Mutating a minibinder against ribosomal protein bS6

The target is small ribosomal subunit protein bS6 from Candidatus Collierbacteria.

Target sequence: METQYELIALFPTKMNDIMAEKTLADLSKASKFKVVEVDKWGIKQLAYPIKKETKAYYLRLVIEGGDTKTLANSLKLDESLLRHLLVKSDAKVPAKKAVKVGKETK

Starting binder sequence: GGVISNAELERLIERVPDRYMFRLLEIVLRRAERGEAEISERVFRKLYRRAIIVGLQPSKERARENWELLRKIRKYARQ

Here is the predicted structure of the unmutated complex.
Amino acid sequence: METQYELIALFPTKMNDIMAEKTLADLSKASKFKVVEVDKWGIKQLAYPIKKETKAYYLRLVIEGGDTKTLANSLKLDESLLRHLLVKSDAKVPAKKAVKVGKETK
Amino acid sequence: GGVISNAELERLIERVPDRYMFRLLEIVLRRAERGEAEISERVFRKLYRRAIIVGLQPSKERARENWELLRKIRKYARQ
């Protein structure tokens, strides 16, 4: 079955959004994932510093089909990340997720 | 109380202090399970985004706890 995962990562703000997106996408693709969705959540202040950063750039990917153990190891070793969360999606809806589905803009 | 509307939920999502985010998720889930919450996909996306942003600040573990509640809530957002 098409197993989807959601990968959320925090980057230092000195890394611009294009580089952050490329970094996360490249790590995912190296672990054989297809990137299905990219959400740029933007820069947020941190209530607690992480690696001396007081704000972070938040990026979310939806990915599928890859090797999660390889990706998890790669994420742990990548020093450009401040923090990450890799979670399995509910796979009841193929490929398209309810959160992404274009709905009424009203 | 009564049924939580999308507008009321959106206001709560924007206004609750970060430390109460997990409690908000618990309340929303309980209300949704009882048919007492109106949760559009748009409002769910706002809830999800804020809950994960807030959860990741102290730790990956807090974010995962919020994620587990969001997984359950998500099932009601598509009704």

All structures and binding effects here are computed, and only experiments could confirm them.

Q: How does the starting binder respond to Y48F+K75R, in its helices 3 and 4 respectively?

A: The variant underperforms in silico. Binder Y48 hydrogen-bonds to target E6 and R60 and lies against W41 and R60, whereas phenylalanine, lacking the hydroxyl, keeps only W41. Binder R75 gains a salt bridge to target D90 and touches V93, apparently too little to compensate. The start remains the running best.

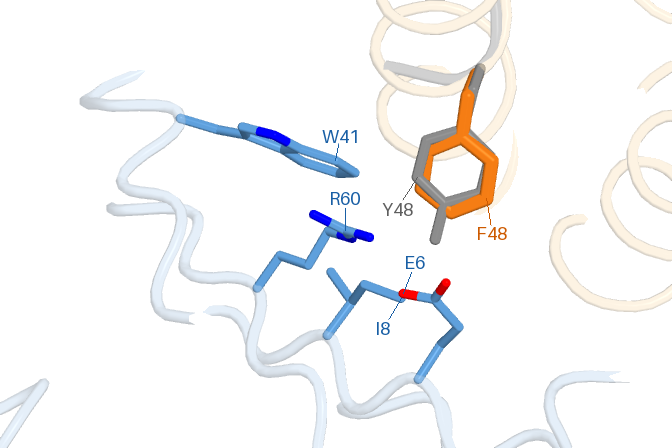
Y48F near target E6, I8, W41 and R60, with the old side chain gray, the new one orange and target residues blue. Throughout, dashed lines are the polar contacts of just the one model drawn; only those that persist from model to model count as bonds in the text.

Q: What does Y48I+R49K, both in helix 3, do?

A: Computed binding goes down. Isoleucine also touches target W41 while giving up the bonds to E6 and R60, again suggesting that the hydroxyl matters. Binder K49 stays against W41 but loses arginine's hydrogen bond to its backbone, so either mutation could contribute.

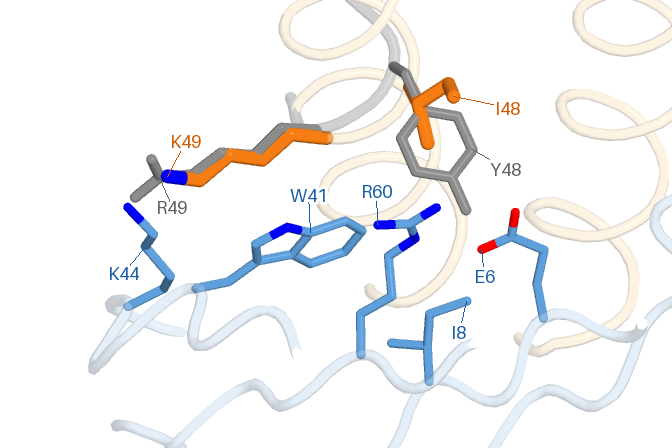
Y48I+R49K beside target E6, W41, K44 and R60.

Q: What about W67Y+K75Y, in helix 4?

A: The pair is predicted to be harmless, but brings no gain and is not kept. Binder W67 rests on target V87 and K88; tyrosine retains V87 and hydrogen-bonds to the K88 backbone, plausibly an even trade. Neither residue at binder position 75 makes a lasting contact.

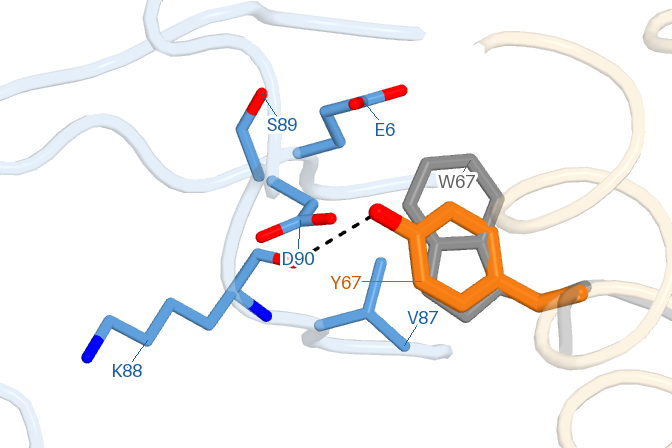
W67Y near target V87 and K88.

Q: How does S59I+R78Q, in the loops flanking helix 4, fare?

A: It ranks far worse, and no reliable binding mode emerges. Binder S59 only grazes target R83, and R78 has no stable partner, so the contacts do not explain the result.

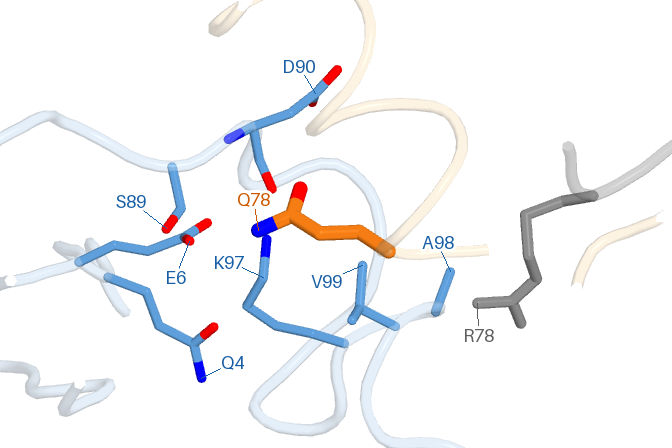
R78Q overlaid on the earlier design's pose, near target E6, S89 and D90.

Q: What follows from I52V in helix 3 together with R74Q in helix 4?

A: The pair is predicted to destabilize the complex greatly, leaving the binder's placement uncertain. Binder I52 sits on target I8 and W41, and R74 forms a salt bridge with target E6. Valine is smaller and glutamine uncharged, so poorer packing, lost charge pairing or both may be responsible.

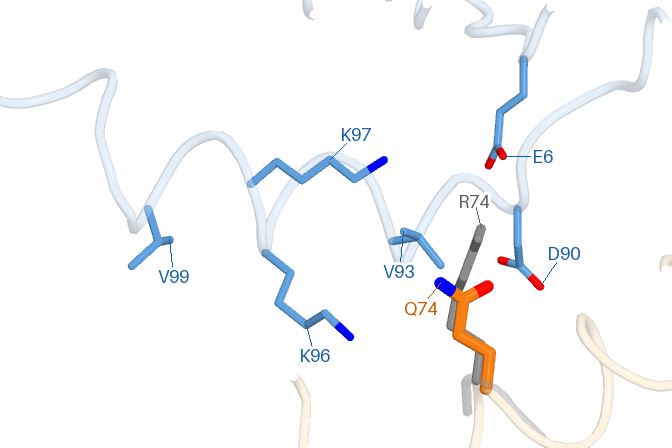
R74Q near target E6 and D90.

Q: Where does R49F+R78M rank?

A: Far below the running best. Binder F49 still touches target W41 but cannot hydrogen-bond to its backbone. M78 picks up target P94, while binder L56 loses its packing against target R83. The two mutations' effects cannot be separated.

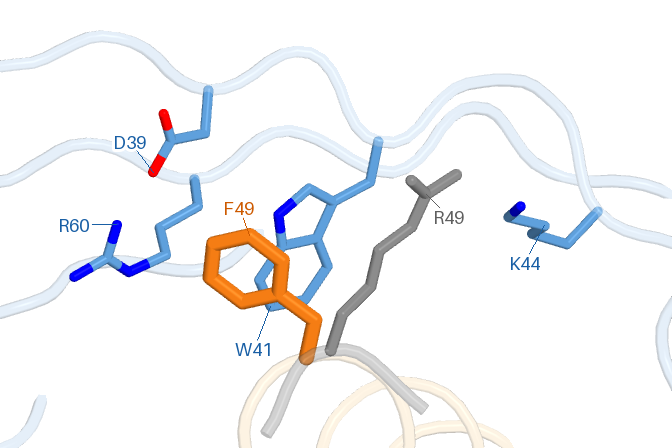
R49F beside target W41 and K44.

Q: What happens with E41S+I53F, both in helix 3?

A: Computed binding drops sharply, with no trustworthy pose. Binder E41 has no persistent contact, whereas I53 nestles against target W41, K44 and Y58. A phenyl ring may be too bulky there, though I53F is not tested alone.

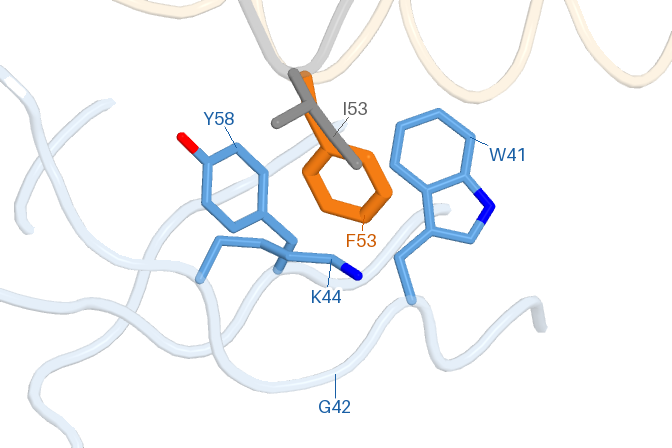
I53F overlaid on the earlier design's pose, near target W41, K44 and Y58.

Q: How does R49K do alongside A63E in helix 4?

A: This variant underperforms badly in silico. Binder K49 again lacks the backbone bond to target W41, and E63 presses on target L85, which alanine only brushes. The binder shifts, losing its L56 and P58 contacts with target R83 and its Q57 bond to target Q45. Placing a larger, charged side chain against leucine may be the cause.

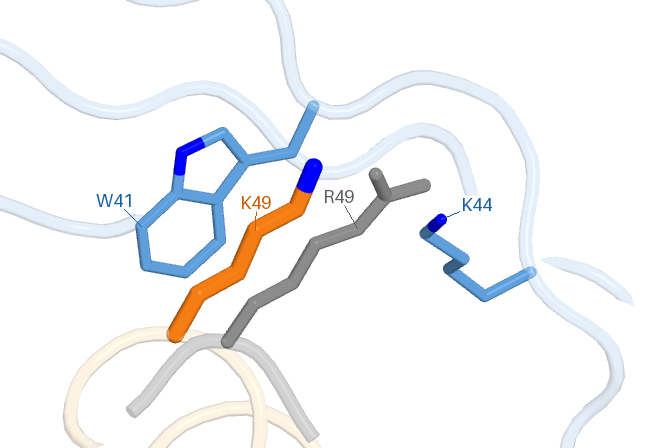
R49K beside target W41 and K44.

Q: What is the effect of R45Y+I52L, in helix 3?

A: The pair is predicted to be helpful and becomes the running best. Binder R45 has no steady partner, but tyrosine hydrogen-bonds to target D39 and W41 and packs against W41, P94 and K96. Binder L52 preserves isoleucine's contacts with target I8 and W41. The tyrosine's combination of ring and hydroxyl is the likelier source of the gain, although neither mutation is isolated.

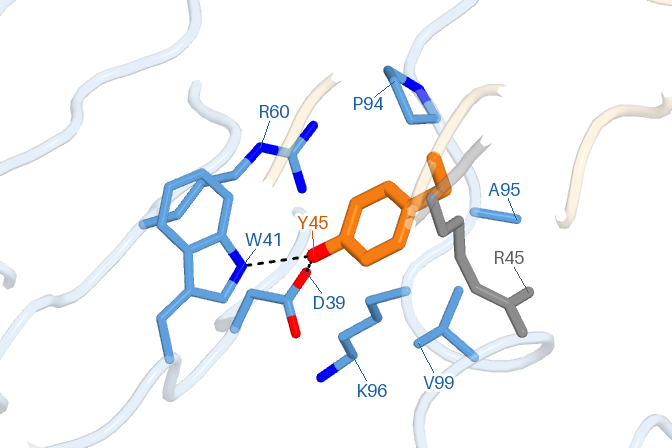
R45Y among target D39, W41, P94 and K96.

Q: On that background, what does L56M in helix 3 with K60E in helix 4 do?

A: Computed binding goes up, and both mutations are carried forward. Binder M56 keeps leucine's contacts with target I8, L10, Y58 and R83 and adds H84 and L85, probably because its longer, flexible chain reaches farther across these strands. Binder position 60 only skims target R83, H84 and L85 either way, but a negative charge near R83 could also help.

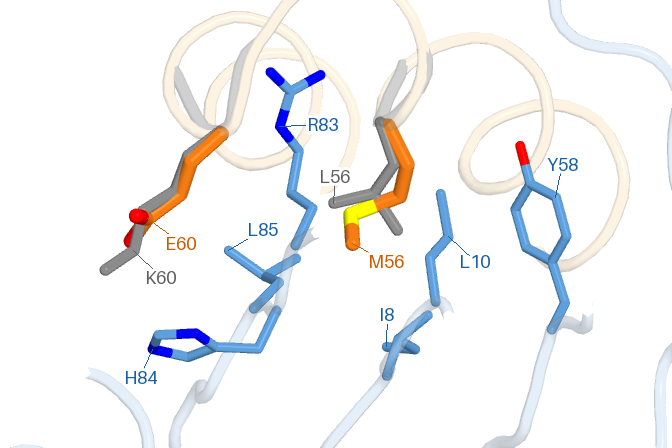
L56M+K60E against target I8, L10, Y58, R83, H84 and L85.

Q: How does P58E, in the loop after helix 3, combine with R64M in helix 4?

A: The variant ranks worse. Binder M64 adds target V87 to the existing L85 contact, but E58 hardly reaches target Y48, against which proline packs. Neighboring binder Q57 loses its hydrogen bonds to the backbone of target Q45 and A47. Proline's rigidity may hold that glutamine in position.

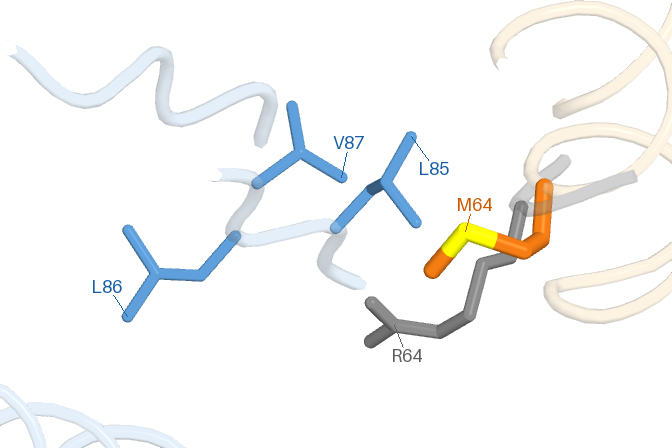
R64M near target L85, L86 and V87.

Q: What about P58A+S59V, in that same loop?

A: The pair is predicted to be very harmful, and the binder finds no dependable pose. The mutations replace the proline resting on target Y48 and the serine grazing target R83. As with S59I, a branched hydrophobic residue takes serine's place, so an altered loop shape is one possible explanation.

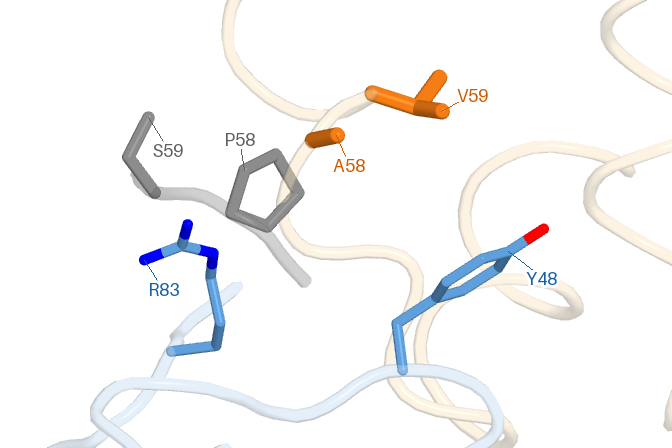
P58A+S59V near target Y48 and R83.

Q: How does E41K+R49K, in helix 3, compare?

A: It outperforms the running best in silico and takes its place. Binder position 41 has no regular target contact before or after, and position 49 simply stays against target W41, so the contacts do not explain the gain. In this background, binder R49 already lacks its backbone hydrogen bond, which may make lysine less costly than in the earlier variants.

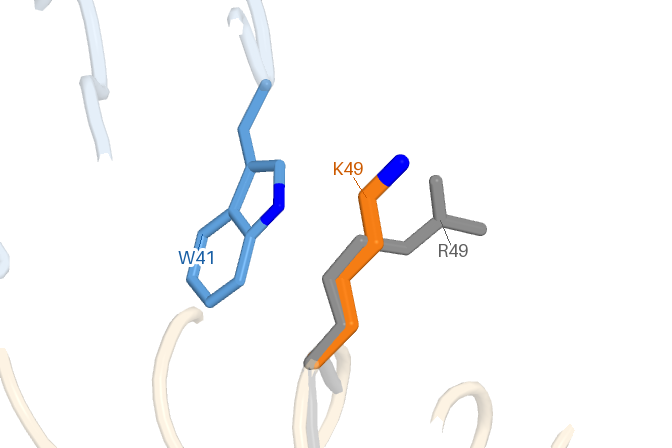
R49K beside target W41, with the old binder overlaid on the new pose.

Q: What comes of P58K+R74S?

A: Computed binding falls steeply. Binder K58 loses proline's packing on target Y48, and S74 touches target A91 in place of the salt bridge to E6. Binder Q57 also lets go of the target A47 backbone, and binder Y45 no longer packs on target W41. Both mutations plausibly contribute, given the earlier losses involving these positions.

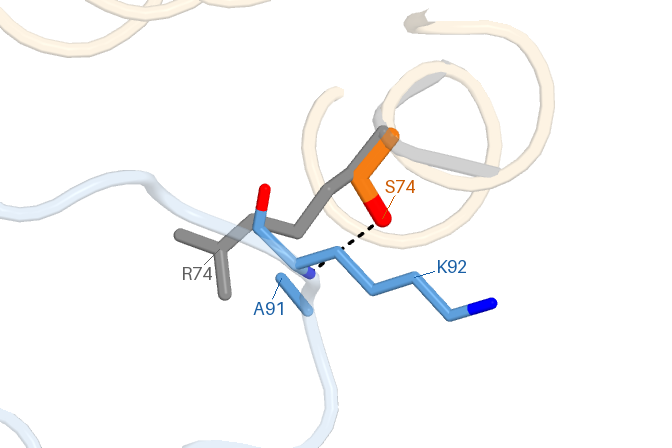
R74S near target A91 and K92, with the old binder overlaid on the new pose.

Q: How does K49V+P58E perform?

A: The pair is predicted to destabilize the complex. Binder V49 still touches target W41, although binder Y45 loses its packing there. E58 makes only glancing contact with target Y48, and binder Q57 again loses its bonds to target Q45 and A47. That repeated loss points toward the missing proline.

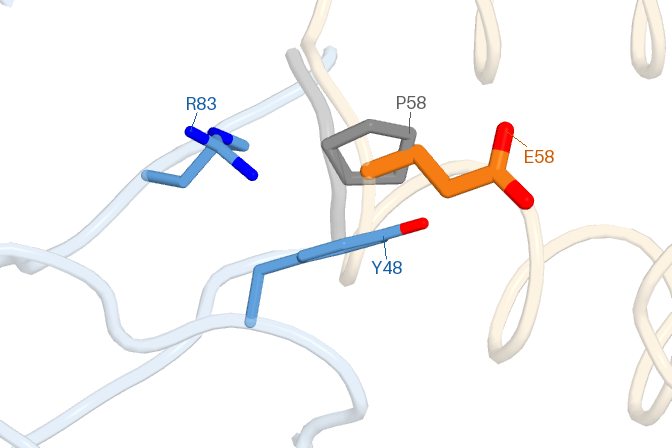
P58E near target Y48 and R83.

Q: What does Y48G+I53V, in helix 3, do?

A: It ranks much worse, and the binder shifts. Glycine removes binder Y48's contacts with target E6, W41 and R60 and may also loosen the helix. Binder V53 keeps isoleucine's contacts with target W41, K44 and Y58, making Y48G the likelier cause.

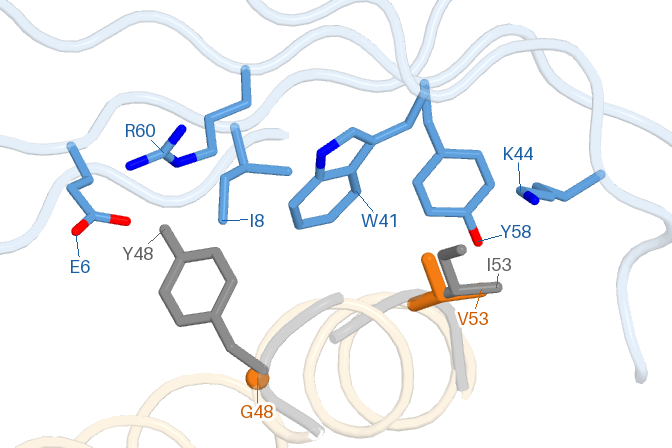
Y48G+I53V near target E6, W41, K44, Y58 and R60.

The best design overall carries E41K+R45Y+R49K+I52L+L56M+K60E. It ranks far better than the start, and its interface is predicted with confidence.

Final binder sequence: GGVISNAELERLIERVPDRYMFRLLEIVLRRAERGEAEISKRVFYKLYKRALIVGMQPSEERARENWELLRKIRKYARQ

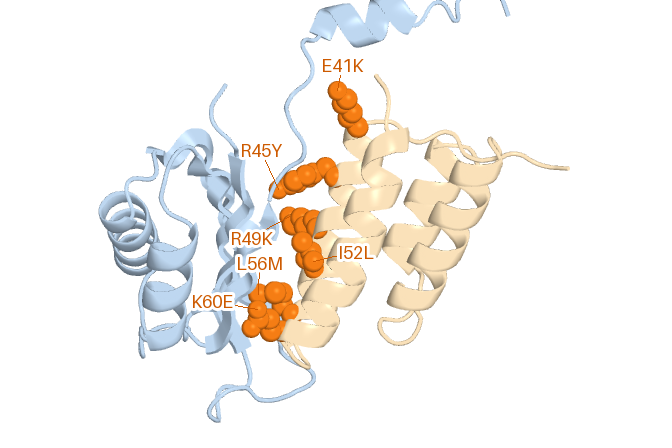
The final complex, with the target pale blue, the binder pale orange and side chains that differ from the start as orange spheres.

The predictions favor a binder whose helix 3 covers the target's strands around W41, using side chains that suit both its hydrophobic and its polar patches. Tyrosines at binder positions 45 and 48 pack on target W41, with Y45 hydrogen-bonding to D39 and W41, and Y48 to E6 and R60. Binder L52, I53 and M56 supply aliphatic packing across target I8, L10, W41, Y58 and L85, and K49 lies against W41.

Beyond that core, the predictions favor binder Q57 to bond with the backbone of target Q45 and A47, P58 to rest on target Y48, and serine at position 59. In helix 4, they favor a small residue at 63, tryptophan or tyrosine at 67 against target V87, and arginine at 74 to pair with target E6.

Because every variant pairs mutations, these assignments remain inferences. The changes to avoid, on these predictions, are removing the hydroxyl at binder 48, the proline at 58 or the positive charge at 74, shrinking 52, and putting a bulky ring at 53, a branched hydrophobic residue at 59 or glutamate at 63.